# Nanobody mutations against an HPr-rel-A system PqqD family protein

The target was a bacterial HPr-rel-A system PqqD family protein.

Target sequence: MNDLLKTEITLTESGFLFDHTTGLTYSLNPTGRFIFRQLQDGKDAAGILKEIVDEFLVDEDTARKDLDDYFRQLKEMGLIDK

Starting nanobody, numbered sequentially along the chain: QVQLVESGGGLVQAGGSLRLSCTASGRTDILLKFAWFRQAPGKEREFLATVYWDSGGTYYMDSVKGRFTISRDKGKNTVYLQMDSLKPEDTAVYYCTAETKGRYAISYWGQGTQVTVSS

Backbone model:
């Protein structure tokens, strides 16, 4: 089980994200969805960063900054562990 | 965190009008745009209209263009959907959404408000 990700979260094909513990619903844009899939697959931040660079052909410094911001958002929402 | 509360739904006769409200609370400074969706029984959620929080720019799907008007009041942290010339086909649960700024945007969803249009 991925320690970063709560076990009571469902992500649909269309990008809907359901937190079954809180009952709250979110949706993710396509790029955010790609990142969240990597979390569900058990990748750590370094592995996710590599997938971002490969998939989106973005420079590593930009990808790192964007990923840190994304994790901060997810943490504030209670969707990943502190 | 951002919370969205829809209101203004109800029962209305065909040809009538209804105004939905969506009030946002929490970290609204991180929001880029708001949108309205609806979901009729047995159907998928349908995007209707969006308004950009800072600019006020809008976009509408053809199915509601000319009948529905989205607007916002930043002073009240509220987005509206004015629905005119309502048809029974507009019967659905209406959802307000708010999308965050940034490359990996996340959208918050309200719990929805029921609109029922009778013949």
């Amino acid at each position: 089980m991925n320690d970063l990700l709560k076990t009571e979260i469902t992500l649909t094909e269309s990008g809907f994200l359901f937190d079954h513990t809180t009952g709250l619903t979110y949706s993710l844009n396509p790029t955010g969805r790609f990142i969240f899939r990597q979390l569900q697959d058990g990748k750590d931040a370094a592995g996710i960063l590599k997938e971002i660079v490969d998939e989106f052909l973005v420079d590593e410094d930009t990808a790192r900054k964007d990923l840190d911001d994304y994790f901060r958002q997810l943490k504030e929402m209670g969707l990943i562990d502190k | 965190q951002v919370q969205l509360v829809e209101s203004g739904g109800g029962l209305v006769q065909a040809g009538g009008s209804l105004r939905l409200s969506c009030t946002a609370s929490g970290r609204t400074d991180i929001l880029l745009k708001f949108a309205w969706f609806r979901q009729a029984p047995g159907k998928e959620r349908e995007f209707l209209a969006t308004v950009y929080w800072d600019s006020g720019g809008t976009y509408y799907m053809d199915s509601v263009k000319g009948r529905f008007t989205i607007s916002r009041d930043k002073g009240k942290n509220t987005v509206y959907l004015q629905m005119d010339s309502l048809k029974p086909e507009d019967t659905a649960v209406y959802y307000c959404t708010a999308e965050t700024k940034g490359r990996y945007a996340i959208s918050y969803w309200g719990q929805g408000t029921q609109v029922t249009v009778s013949s």

All structures and binding changes were computational predictions, unconfirmed by measurement.

## R103K and A105G

The R103K/A105G candidate was predicted to bind more strongly than the starting nanobody and became the template. In the binder's CDR3, Lys103 kept Arg103's packing against target Asp66 and backbone hydrogen bond to Asn29, but lost the Asp66 salt bridge and the bond to Thr31. Gly105 gave up Ala105's backbone bond to target Asn29. These losses did not explain the gain.

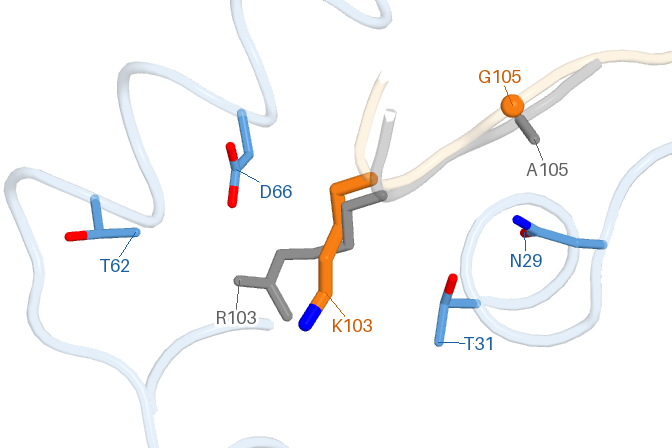
R103K and A105G near target Asn29, Thr31 and Asp66, with old side chains gray, new ones orange and target residues blue. Throughout, dashed lines are the polar contacts of just the one model drawn; the description keeps to bonds found in a majority of the models.

## G105A and S107F

Engineered into the template, G105A and S107F were predicted to loosen binding. Binder Ala105 recovered its backbone bond to target Asn29, while Phe107 kept Ser107's backbone bond to target Ser27 and added packing along Ser27 to Asn29. Binder Trp109 stopped packing against that serine, but the contacts offered no clear cause for the decline.

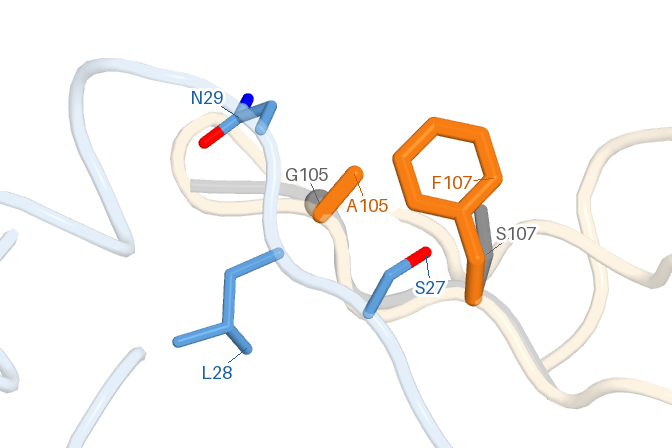
G105A and S107F beside target Ser27, Leu28 and Asn29.

## I106P and S107F

With I106P and S107F in place, the binder appeared to fall far below the template in predicted binding and could not be placed reliably. Binder Ile106 had packed against target Tyr26, Leu28, Tyr70, Gln73, Leu74 and Met77. Proline may have covered this largely hydrophobic patch poorly, or distorted the backbone where binder residue 107 paired with target Ser27.

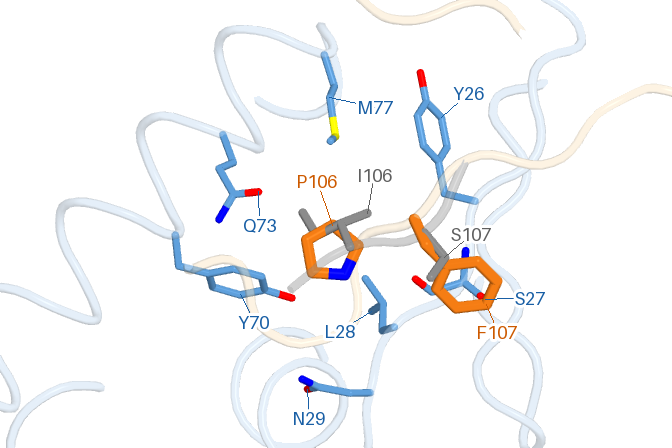
I106P and S107F laid onto the template's pose, near target Tyr26, Ser27, Leu28 and Tyr70.

## G105Y and S107Q

One would expect the G105Y/S107Q candidate to bind far more weakly than the template. Its orientation on the target was uncertain. Binder Gly105 had only grazed target Ser27 and Asn29, and a bulky ring there may have disturbed the loop, although the glutamine's role could not be separated.

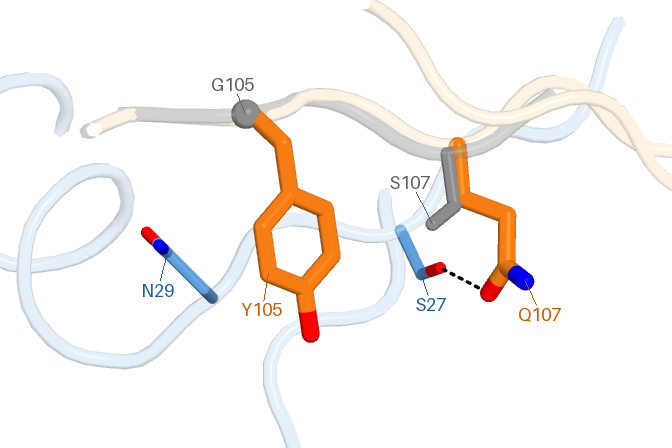
G105Y and S107Q beside target Ser27 and Asn29.

## K101T and Y104N

For the K101T/Y104N candidate, computed binding was far weaker than the template's, with no dependable pose. Binder Lys101 had made only slight contact with target Asp69 and Gln73, whereas Tyr104 had packed against target Thr31, Gly32, Ile35, Asp66 and Tyr70. A short, polar asparagine plausibly suited that partly hydrophobic surface less well.

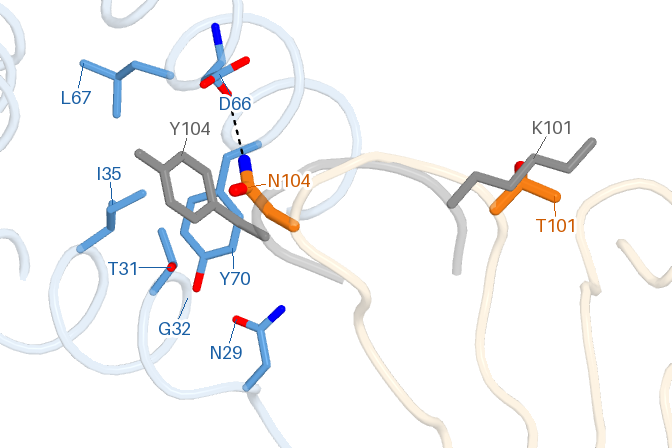
K101T and Y104N, with target Thr31, Ile35, Asp66 and Tyr70.

## K103L and Y104K

The K103L/Y104K candidate was predicted to bind much less strongly than the template, and its placement was unresolved. Leucine removed the positive charge at binder position 103, beside target Asp66, while lysine put a charge where a ring had met target Ile35 and Tyr70. Either could have been costly.

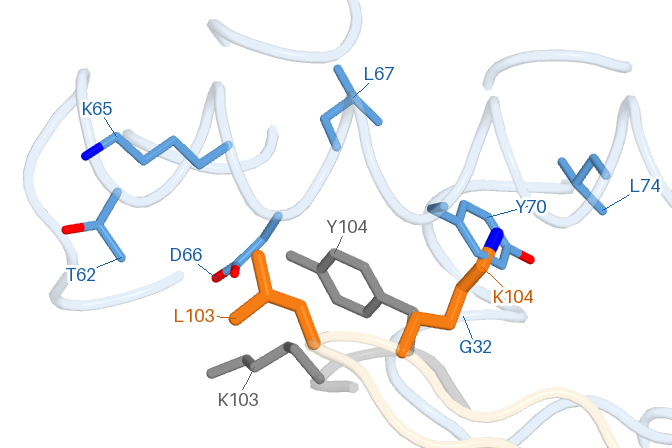
K103L and Y104K laid onto the template's pose, near target Asp66, Leu67 and Tyr70.

## Y104W and I106L

Introduced into the template, Y104W and I106L weakened predicted binding. Binder Trp104 kept most of the tyrosine's packing and added hydrogen bonds to target Asn29 and Asp69, while binder Lys103 gained a salt bridge to target Asp66. Leu106, however, lacked isoleucine's contacts with target Tyr70 and Leu74. The polar gains may not have offset poorer hydrophobic packing.

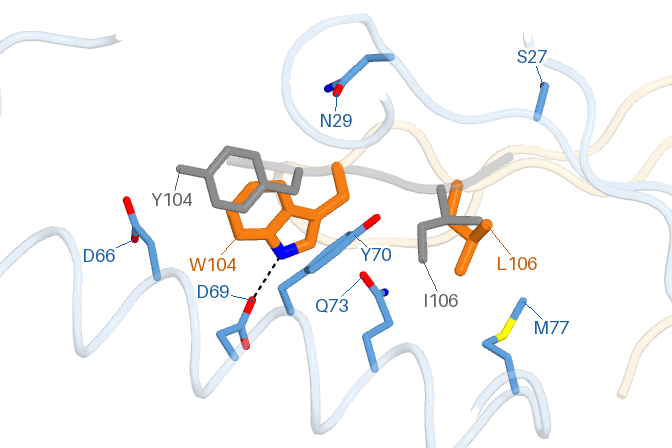
Y104W and I106L near target Asn29, Asp69, Tyr70 and Met77.

## G105S and I106G

With G105S and I106G, the binder appeared far inferior to the template in modelled affinity, and no trustworthy complex emerged. Serine added little bulk at binder position 105, but glycine removed the whole side chain that had lain against target Leu28, Tyr70 and Leu74, making it the likelier cause.

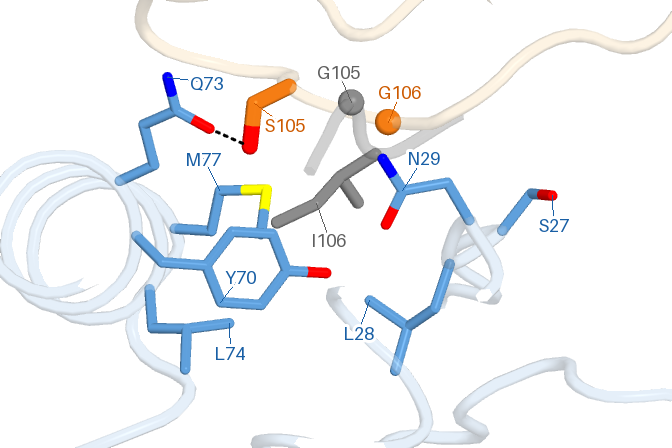
G105S and I106G near target Leu28, Tyr70, Leu74 and Met77.

## G102Y and Y104H

Much weaker binding than the template's would be expected of the G102Y/Y104H candidate, whose pose was also uncertain. Binder Gly102 had just brushed target Asp69, and tyrosine may have restricted the loop there. Histidine at binder position 104 offered a smaller, more polar ring to the surface around target Ile35 and Tyr70.

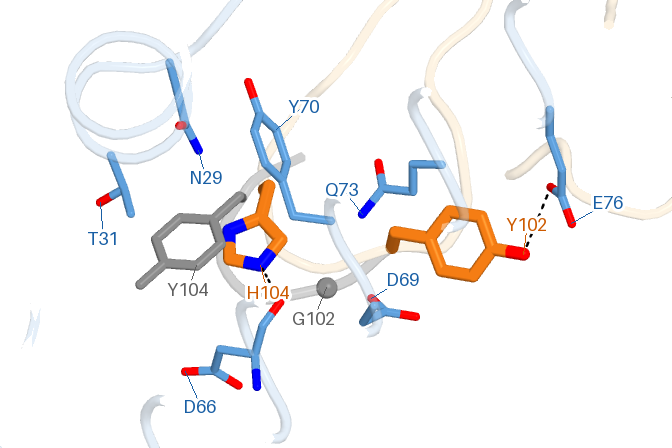
G102Y and Y104H near target Thr31, Asp66, Asp69 and Tyr70.

## Y104L and G105A

The Y104L/G105A candidate was computed to bind far less strongly than the template and lacked a reliable pose. Ala105 had been accommodated in the starting binder, so suspicion fell on Leu104. Hydrophobicity alone apparently did not reproduce the flat ring's fit between target Thr31 and Tyr70.

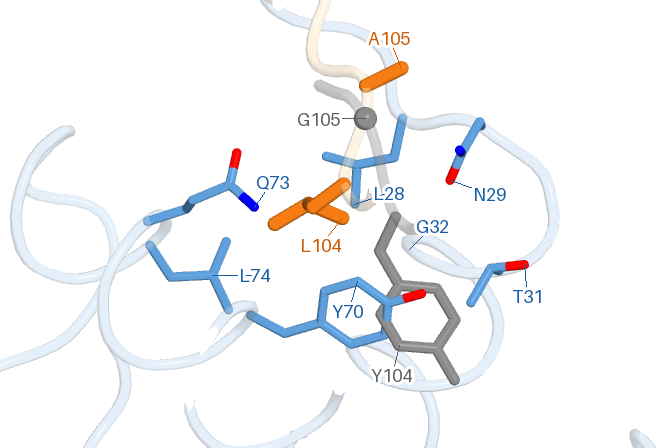
Y104L and G105A near target Asn29, Thr31, Gly32 and Tyr70.

## S107F and Y108I

The S107F/Y108I candidate was predicted to bind more strongly and became the template. Binder Phe107 kept the backbone bond to target Ser27 and packed against it, while Ile108, like the tyrosine, met target Tyr26 and Met77. Binder Gln1 and Gln3 gained packing on target Leu24, and Lys101 gained a backbone bond to target Gln73. Meanwhile, binder Lys103, Tyr104 and Trp109 lost their Asn29 bond, Gly32 contact and Ser27 packing, respectively. The smaller residue at 108 may have let the nanobody settle differently, though neither mutation was isolated.

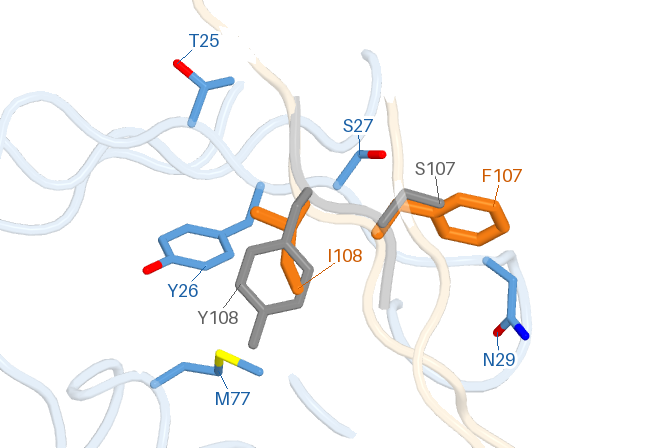
S107F and Y108I beside target Tyr26, Ser27 and Met77.

## K103R and G105Y

Built into the template, K103R and G105Y were predicted to loosen binding greatly. Binder Arg103 kept the packing on target Asp66 and restored a backbone bond to Asn29, against which Tyr105 now packed. These contacts did not account for the drop, but G105Y had accompanied a large loss before, suggesting that the position disfavored bulk.

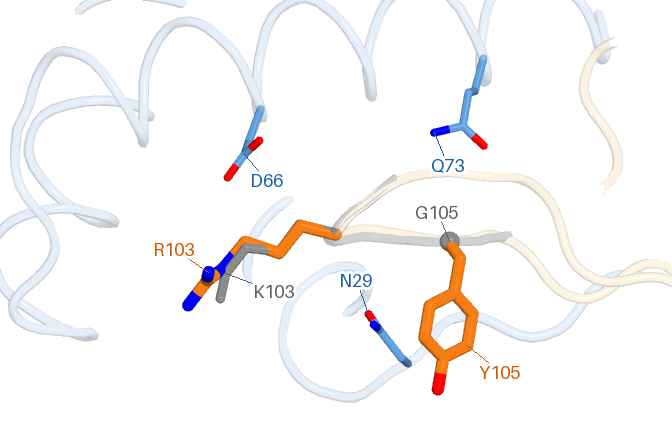
K103R and G105Y near target Asn29, Asp66 and Gln73.

## T100S and Y104G

With T100S and Y104G in place, the binder appeared to underperform the template in predicted binding. Binder Ser100 preserved threonine's hydrogen bond to target Gln73, but Gly104 surrendered the ring's packing and Lys101 lost its Gln73 bond. Binder Ile30 reached target Glu76 and Met77, and Lys103 formed a salt bridge with target Asp66. This compensation might explain why the decline was milder than in several other candidates lacking Tyr104.

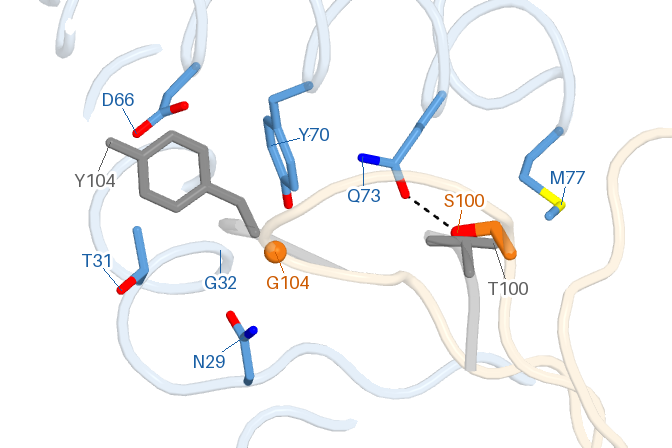
T100S and Y104G near target Thr31, Asp66, Tyr70 and Gln73.

## G105A and F107N

One would expect the G105A/F107N candidate to bind more tightly than the template, which it replaced. Binder Ala105 lightly touched target Ser27 to Asn29, and Asn107 retained both of phenylalanine's contacts with target Ser27. Binder Lys103 regained its bond to target Asn29, and Tyr104 its packing on target Gly32. Alanine may have steadied the loop, although the same mutation had appeared in less favorable combinations earlier.

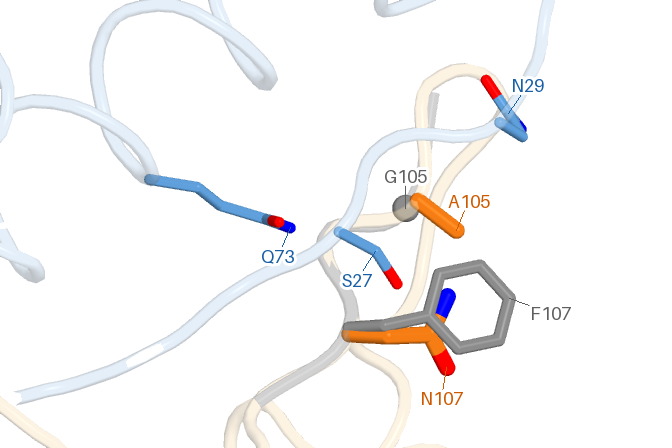
G105A and F107N near target Ser27, Asn29 and Gln73.

## G57S and N107F

For the G57S/N107F candidate, computed binding was about equal to that of the template, which was retained. Binder position 57, in CDR2, made no consistent target contact with either residue. Phe107 kept the interactions with target Ser27 and reached Asn29, to which binder Ala105 gained a backbone bond, without evident benefit.

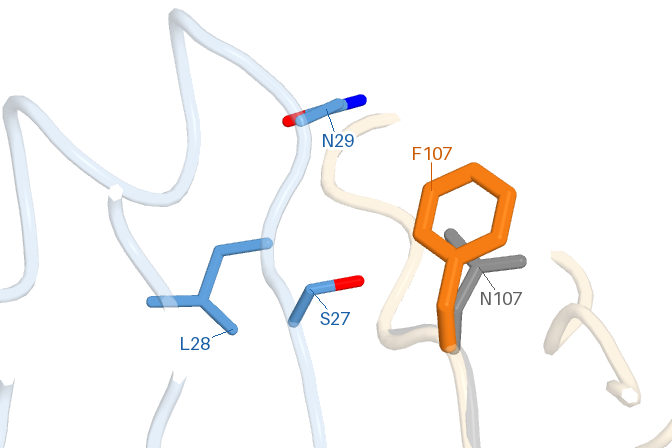
N107F beside target Ser27, Leu28 and Asn29.

## K103R and N107F

The K103R/N107F candidate was predicted to bind about as strongly as the template, which again stayed. Binder Arg103 added a salt bridge to target Asp66, and Phe107 matched asparagine's contacts with target Ser27. Both positions seemed tolerant in this background, which pointed further to Tyr105 as the liability in K103R/G105Y.

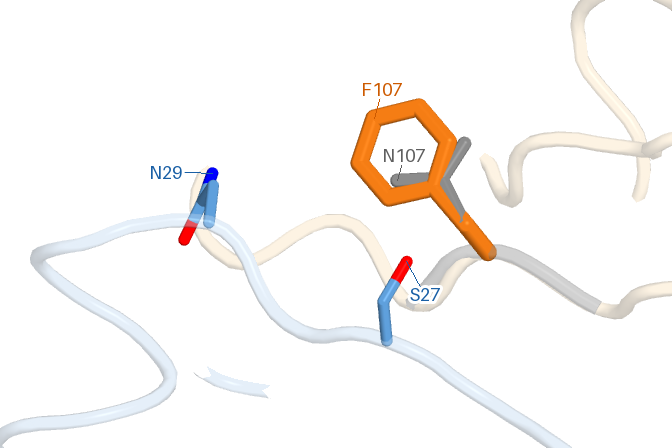
N107F beside target Ser27 and Asn29.

## Y104N and I106M

Placed in the template, Y104N and I106M sharply reduced predicted binding and left the pose undetermined. Binder Tyr104 and Ile106 had both packed against target Tyr70. Exchanging them for a small amide and a flexible, unbranched chain probably undermined this shared packing.

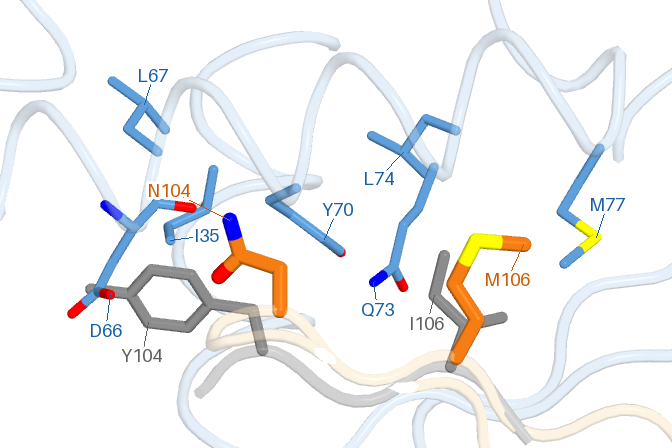
Y104N and I106M laid onto the template's pose, near target Ile35, Tyr70 and Leu74.

## Final design and target preferences

The best design came from the G105A/F107N candidate and differed from the start by R103K, S107N and Y108I. It was predicted to bind far more strongly than the start, with moderate confidence in the modelled interface.

Final sequence: QVQLVESGGGLVQAGGSLRLSCTASGRTDILLKFAWFRQAPGKEREFLATVYWDSGGTYYMDSVKGRFTISRDKGKNTVYLQMDSLKPEDTAVYYCTAETKGKYAINIWGQGTQVTVSS

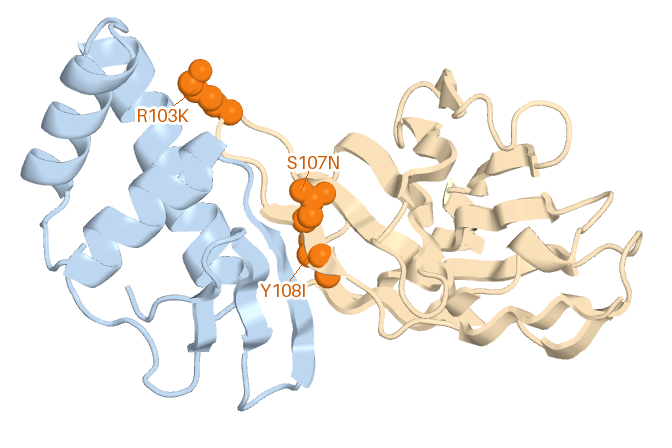
The final complex, with the target pale blue, the binder pale orange and side chains differing from the start as orange spheres.

The predictions favored an interface carried by CDR3, with binder Tyr104 against target Thr31, Gly32, Ile35, Asp66 and Tyr70, and binder Ile106 against target Tyr26, Leu28, Tyr70, Gln73 and Leu74. Every candidate replacing either fared worse, although always with a second mutation present.

Binder residue 107 and framework Trp109 paired through their backbones with the target strand at Ser27 and Thr25, and Trp109 also packed on target Phe16. Position 107 accepted asparagine or phenylalanine, while isoleucine suited 108, against target Tyr26 and Met77. Around this core, binder Thr100 hydrogen-bonded to target Gln73, and CDR1 Arg27 formed a salt bridge with target Glu76.

The predictions also favored lysine or arginine at binder position 103, beside target Asp66, and alanine or glycine at 105. They argued against tyrosine at 105, against disturbing Tyr104 or Ile106, and against treating extra hydrogen bonds or salt bridges as sufficient evidence of improvement.